Mutating a minibinder against a Vibrio DUF3805 domain-containing protein

Target sequence: MSQYVHDGWSISLKNEWHSDNDENLVSFYDPQGHGVLQVSSYTKNTLVTESDLKELAREHIEAGARFKSYEQSGSQVITLAFGFDGIFWQYWYISIGSSALVVTYNCAEEDRNIEIESVKSMVSTIKAT

Starting binder: MTAEEKILERLKEQIRKLVKKVEEYIESSGGNSEEYVEILLEIIEVGKKIQRLIIEIFKRILN

Predicted starting complex, target first:
């Protein structure tokens, strides 16, 4: 595991995973893997609340996507998954102070069970720095 | 459906097309890591557009 540090947050990556930084957007991928993990953030003037995260996820929840809500490392998280046009998607909405992070993973639907546990393990390490 | 939502759908469809290219490449040539990486980079670039648009939606909602 190696640590990637961005402005205000960090993630621990498995050694095979590379990063591609584009300002407030970071892409992570394994060149021998199956999908892409991407993170970006938006910073507002006040603290991001659980209610804020639910608003961000509202359209997916109302469309019937199952979601989980939990806390990790002092941050509130909402996560949900869905299929679209043969592609598996998983989203995480994470509050870190006044910042809302959106974390997305996508891969071919038939590959959805190959690296998702590694991806969830890495996302579970996201925390404020 | 809003304008942003329509654009998001088109971007997700582009990812499907790129994933199909990977499948065709594997079936026809037995795999070439250079072509896979090139297609993966295209998927990453489309994913960046999706992320930026999601952030624009965040600005509207959380403003």
């Amino acid at each position: 595991m190696s640590q990637y540090v961005h402005d205000g947050w960090s993630i621990s990556l498995k050694n095979e995973w590379h990063s591609d930084n584009d300002e407030n957007l970071v892409s992570f991928y394994d060149p021998q893997g199956h999908g892409v993990l991407q993170v970006s953030s938006y910073t507002k003037n006040t603290l991001v609340t659980e209610s804020d995260l639910k608003e961000l996820a509202r359209e997916h929840i109302e469309a019937g996507a199952r979601f989980k809500s939990y806390e990790q490392s002092g941050s509130q998280v909402i996560t949900l998954a869905f299929g679209f046009d043969g592609i598996f998607w998983q989203y995480w909405y994470i509050s870190i102070g006044s910042s809302a992070l959106v974390v997305t993973y996508n891969c071919a639907e038939e590959d959805r069970n190959i690296e998702i546990e590694s991806v969830k393990s890495m996302v579970s390490t996201i925390k404020a720095t | 459906m809003t304008a942003e939502e329509k654009i998001l759908e088109r971007l997700k469809e582009q990812i499907r097309k790129l994933v199909k290219k990977v499948e065709e490449y594997i079936e026809s040539s037995g795999g070439n890591s250079e072509e896979y990486v090139e297609i993966l980079l295209e998927i990453i670039e489309v994913g960046k557009k999706i992320q930026r648009l999601i952030i624009e939606i965040f600005k509207r909602i959380l403003n």

The structures and binding effects described here are a model's presumably reasonable guesses, computed rather than measured.

Step 1. What does A3M+Q51H do to the starting binder, our first running best?

Result: The pair is predicted to be tolerated, and the running best stays. Binder position 3, in helix 1, makes no lasting contact either way. In helix 2, His51 keeps Gln51's hydrogen bonds to the target's Ser40 and Thr104, loses the one to the Gln38 backbone, and adds packing against Val39 and Val102. Histidine's polar ring plausibly covers much of the amide's job.

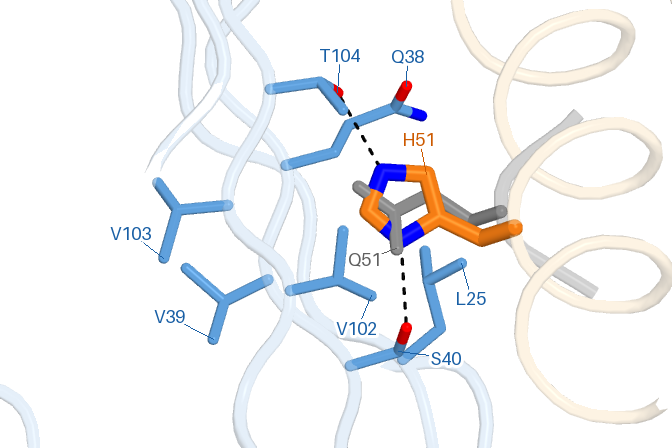
Q51H, with the old side chain gray, the new one orange, and target residues including Gln38, Ser40 and Thr104 blue. Here and below, any dashes link polar atoms that lie close in one sampled model; the text counts only contacts that most of the models share.

Step 2. How does the binder respond to I15M+I55T?

Result: The pair is predicted to be severely damaging and is dropped. The binder's Ile15 had rested on the target's Ile87 and Trp89, and its Ile55 on Ser40, Ser41 and Tyr42. The mutant cannot be placed reliably on the target. Flexible methionine or smaller, polar threonine could each weaken that packing.

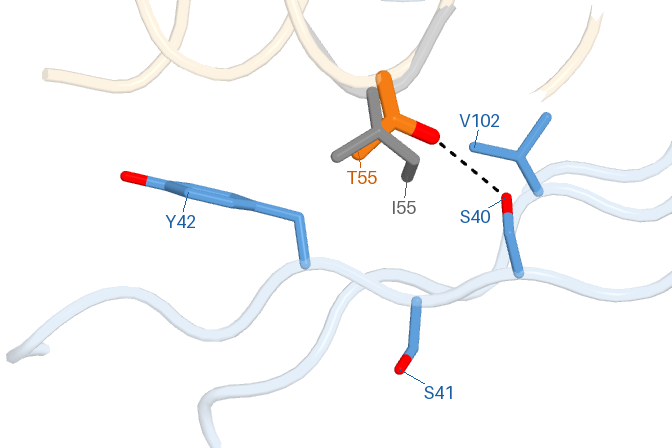
I55T beside target Ser40, Ser41 and Tyr42.

Step 3. What happens with Q51Y+F58M, both in helix 2?

Result: This combination is computed to be highly unfavorable and is discarded. No trustworthy bound structure emerges. Tyrosine may be too bulky for the site where the binder's Gln51 bonded to target Gln38, Ser40 and Thr104. However, Phe58, which lay against target Tyr42, Leu56, Tyr93, Ala100 and Val102, changes too, so the cause is not isolated.

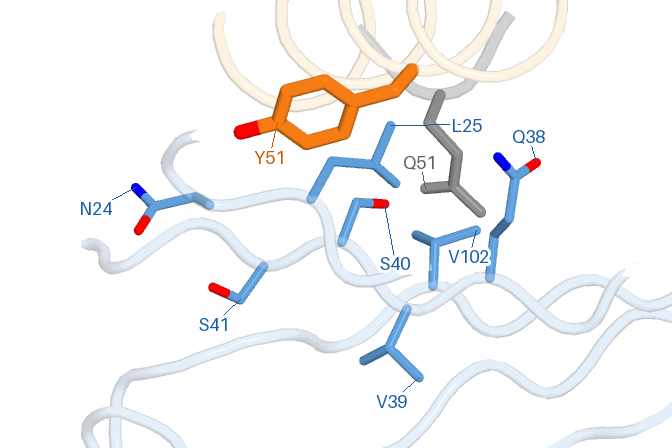
Q51Y among target Leu25, Gln38, Ser40 and Val102.

Step 4. What is the effect of E4L, early in helix 1?

Result: The mutant is expected to be a much weaker binder and is set aside. The binder's Glu4 had no consistent contact with the target, yet with leucine the binding position becomes uncertain. The contacts do not explain this.

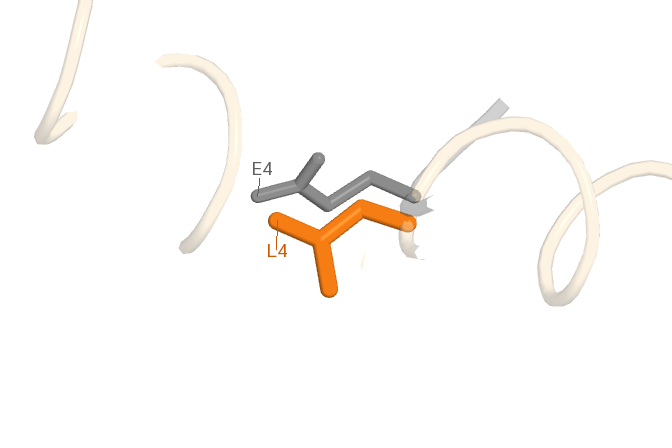
E4L, with no target residue near enough to draw.

Step 5. How does Y36F, in helix 2, fare?

Result: It is predicted to destabilize the complex greatly and is not kept. The binder's Tyr36 hydrogen-bonded to the backbone of Gly33 in a target loop. Phenylalanine lacks the hydroxyl, and no dependable complex is modelled. The lost bond need not be the cause, since a wholly nonpolar side chain may simply suit this spot poorly.

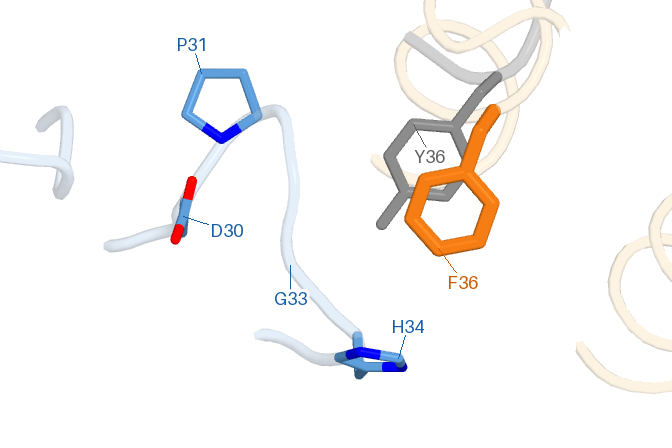
Y36F near target Pro31, Gly33 and His34.

Step 6. What follows from K48Y+I55N, both in helix 2?

Result: The pair is computed to be strongly unfavorable and is rejected. The binder's Lys48 formed salt bridges with target Asp20 and Asp22 and leaned on Leu25. Tyrosine removes that positive charge, while asparagine replaces the hydrophobic Ile55 beside target Tyr42. Either could explain why the model cannot settle on a bound arrangement.

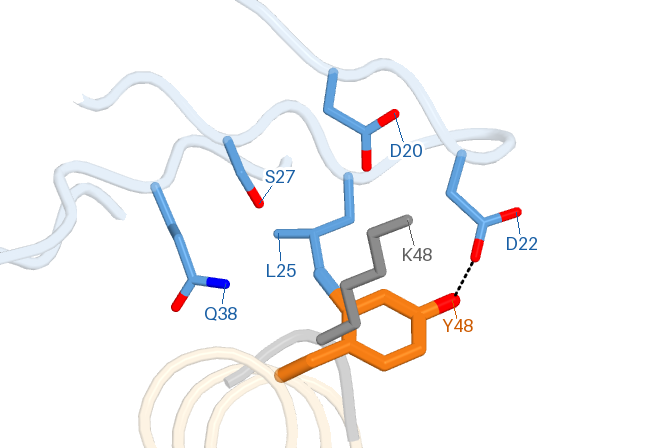
K48Y facing target Asp20, Asp22 and Leu25.

Step 7. What about T2S, in the binder's opening loop?

Result: It is predicted to be neutral, leaving the running best unchanged. Neither threonine nor serine holds a contact with the target here, so losing a methyl group presumably matters little.

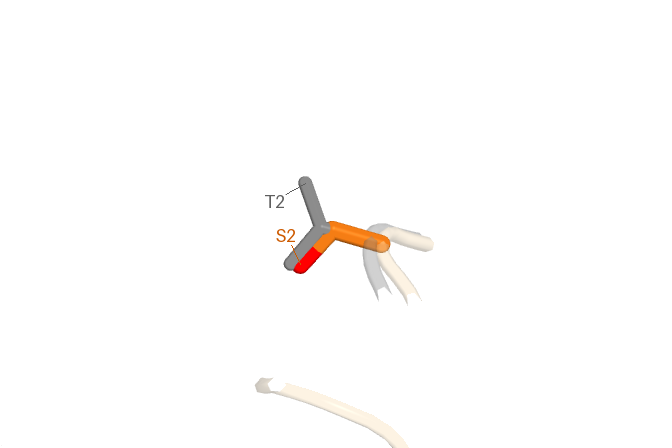
T2S, with no target residue within drawing range.

Step 8. What does Y36H+F58M do in helix 2?

Result: The pair is predicted to be highly advantageous and becomes the running best. The binder's His36 retains the hydrogen bond to the target's Gly33 backbone. Met58 still packs against target Leu56, Ala100 and Val102, but gives up Tyr42 and Tyr93.

Helix 1 also changes its contacts. Binder Ile15 replaces Glu9 and Lys12 against target Phe84, Leu18 meets target Ile87 and Trp89, and binder Glu5 no longer sits near the like-charged target Glu59. Better hydrophobic seating and less repulsion may explain the gain, but neither mutation can be credited alone.

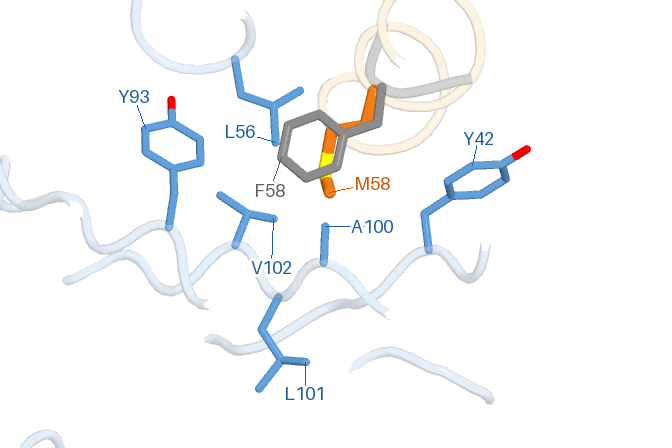
F58M amid target Tyr42, Leu56, Tyr93, Ala100 and Val102.

Step 9. How does the new running best take I43Q, in helix 2?

Result: The mutant is expected to be a weaker binder and is dropped. The binder's Ile43 only grazed target Val36 and Asn106. Gln43 hydrogen-bonds to the target's His34 backbone, and its own backbone bonds to Asn106. Meanwhile, helix 1 loses the Ile15 and Leu18 contacts just gained, and the binder's first residues touch target Phe84, Glu59 and His60. The new bonds apparently do not repay the lost packing.

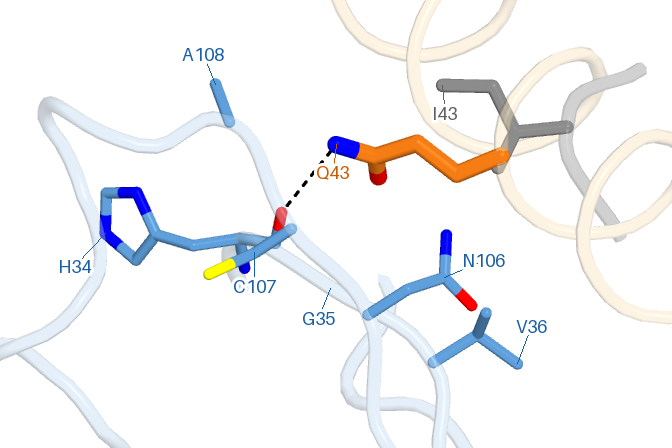
I43Q near target His34, Val36 and Asn106.

Step 10. What happens with H36S?

Result: The mutation is predicted to be tolerated, with no gain to carry forward. The binder's short Ser36 loses the hydrogen bond to target Gly33 and makes no persistent contact. That bond therefore seems dispensable in this design, at least with a polar replacement.

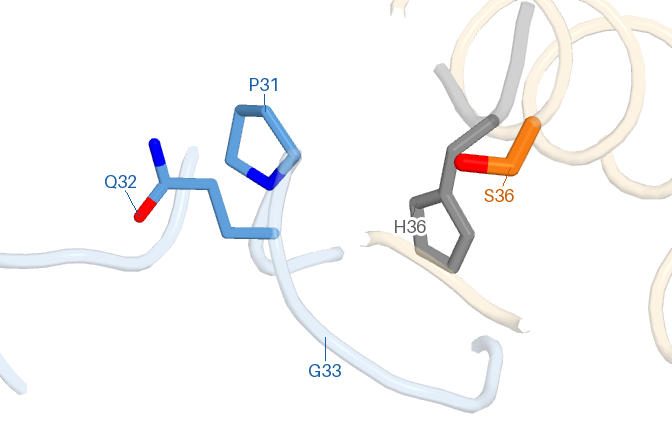
H36S beside target Pro31, Gln32 and Gly33.

Step 11. What is the effect of K48P, midway along helix 2?

Result: It is predicted to destabilize the complex severely and is discarded. In the running best, binder Lys48 pairs with target Asp20 and rests on Leu25. With proline, no credible docking is found. Proline both removes the charge and tends to break helices, and either effect could be responsible.

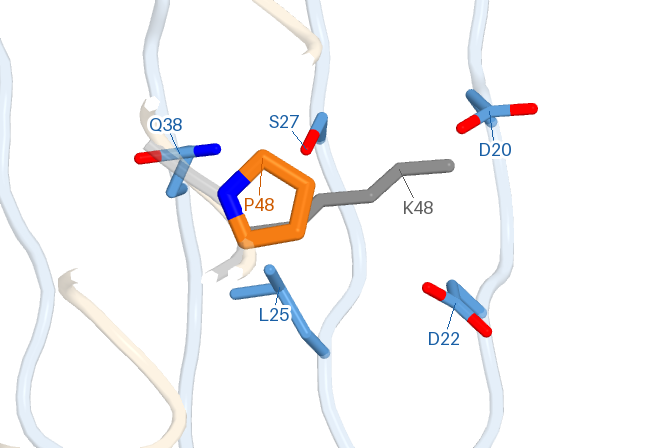
K48P opposite target Asp20, Asp22 and Leu25.

Step 12. How does G47T+M58G, in helix 2, fare?

Result: The pair is computed to be roughly neutral, so the running best stands. Where the binder's Gly47 only brushed target Gln38, Thr47 hydrogen-bonds to it and packs against Val36. Gly58 gives up methionine's packing, keeping just a faint touch on target Leu56, and binder Ile54 loses target Val102. Gains around position 47 may offset these losses.

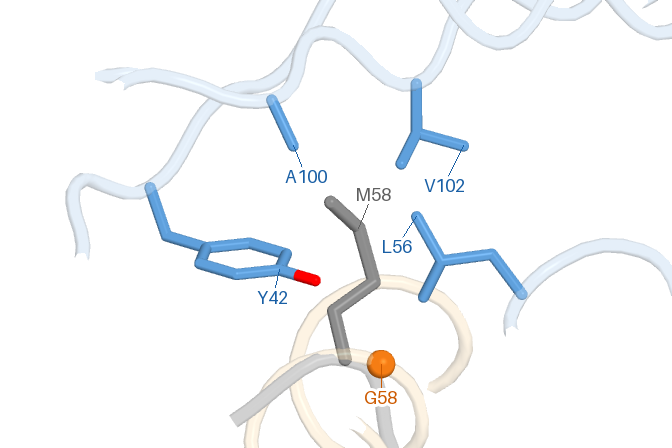
M58G near target Tyr42, Leu56, Ala100 and Val102.

Step 13. What does H36R do?

Result: It is predicted to be advantageous and becomes the running best, with Met58 retained. The binder's Arg36 only skims target Gly33, without histidine's hydrogen bond, and a few contacts elsewhere also disappear. The contacts therefore do not explain the gain. Arginine's positive charge might suit this acidic target, or its helix-forming tendency might steady the binder.

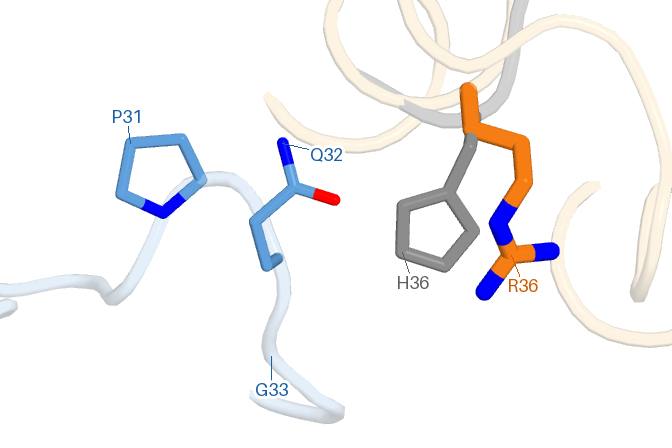
H36R next to target Pro31, Gln32 and Gly33.

Step 14. What follows from I43A+M58I?

Result: The pair is predicted to be tolerated but no better, and is not adopted. The binder's Ala43 gives up isoleucine's marginal contacts. Ile58 keeps target Leu56 and Val102 and trades Ala100 for Tyr42, suggesting that this hydrophobic patch accepts different shapes.

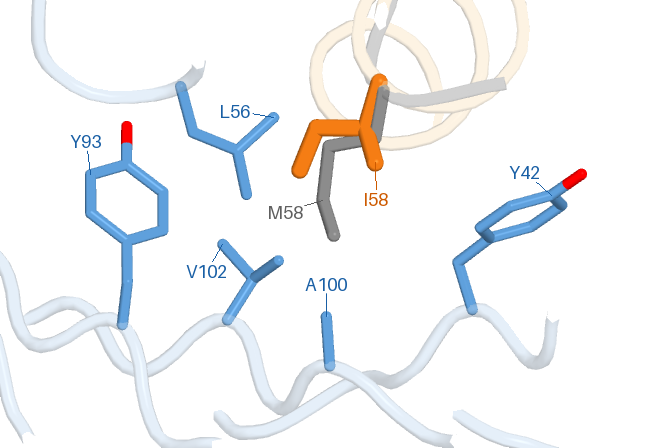
M58I among target Tyr42, Leu56, Ala100 and Val102.

Step 15. What about L8E+V19F, both in helix 1?

Result: The mutant is expected to bind about as well as the running best, which stays. The binder's Leu8 had no stable contact, whereas Glu8 approaches the like-charged target Glu59. Phe19 extends valine's contact with target Ile87 to Asp85 and Gly86, but binder Val22 loses Ile87. These changes may cancel, or each may matter little.

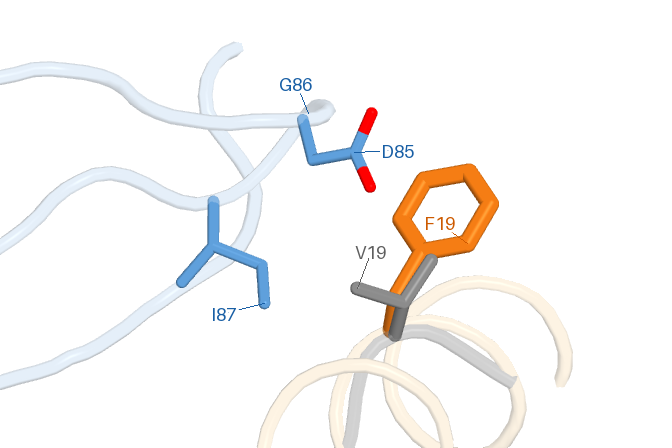
V19F beside target Asp85, Gly86 and Ile87.

Step 16. How does the binder respond to I44M, in helix 2?

Result: The mutation is computed to be neutral and is not kept. Like isoleucine, the binder's Met44 packs against target Tyr29 and Val36, with a backbone hydrogen bond to Gln38. It also reaches Asp20 and Ser27, while binder Asn63 loses its bond to target Tyr42. The extra reach apparently adds little.

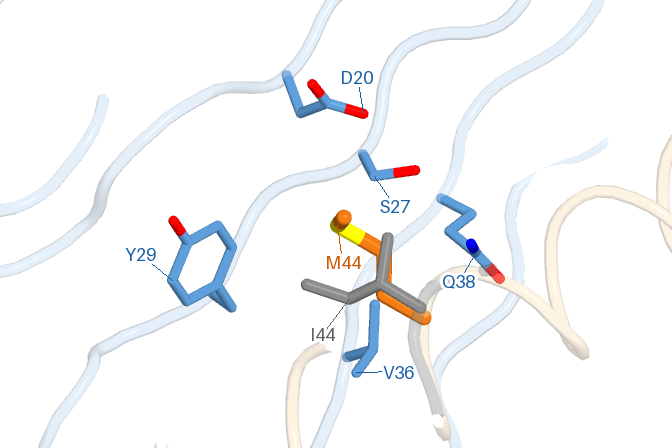
I44M near target Asp20, Ser27, Tyr29 and Val36.

The best design overall comes from step 13 and differs from the start by Y36R+F58M. It is expected to be a much stronger binder than the start, and its interface is modelled with confidence.

Final binder: MTAEEKILERLKEQIRKLVKKVEEYIESSGGNSEERVEILLEIIEVGKKIQRLIIEIMKRILN

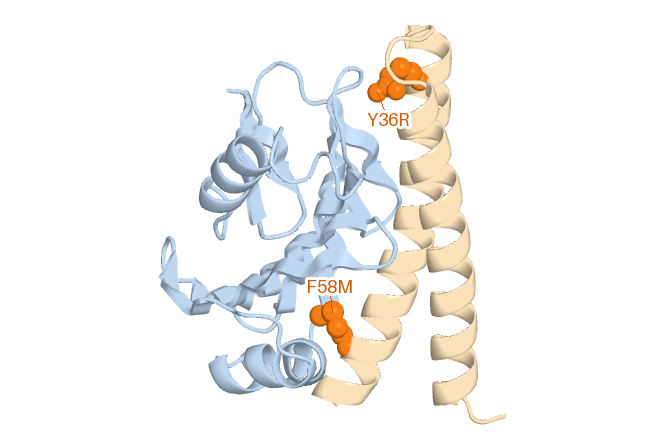
The whole final complex, with the target pale blue, the binder pale orange and the side chains that differ from the start as orange spheres.

The predictions favor a helix 2 that lays hydrophobic side chains along the target's strands: binder Ile44 or methionine on Tyr29 and Val36, Ile50 on Trp89, Ile54 on Tyr91 and Val102, and Ile55 beside Ser40 and Ser41. Binder Met58, Ile61 and Leu62 gather around target Leu56, though position 58 accepts isoleucine and even glycine in the pairs tried. Helix 1 adds hydrophobic Ile15, Leu18, Val19 and Val22 against target Phe84, Ile87 and Trp89.

Among the binder's polar positions, the predictions favor glutamine or histidine at 51 to bond with target Ser40 and Thr104, and positive Lys48 and Arg52 facing the target's Asp20 and Asp22. Position 36 does well with a polar side chain, arginine best of those tried, and does not appear to need its bond to target Gly33.

The predictions argue against proline at binder position 48, phenylalanine at 36, glutamine at 43 and, for unexplained reasons, leucine at 4. Tyrosine at 48 or 51 and polar residues at 55 are also suspect, although they appear only in paired mutations. Added hydrogen bonds are not predicted to help when the hydrophobic packing of helix 1 is lost along the way.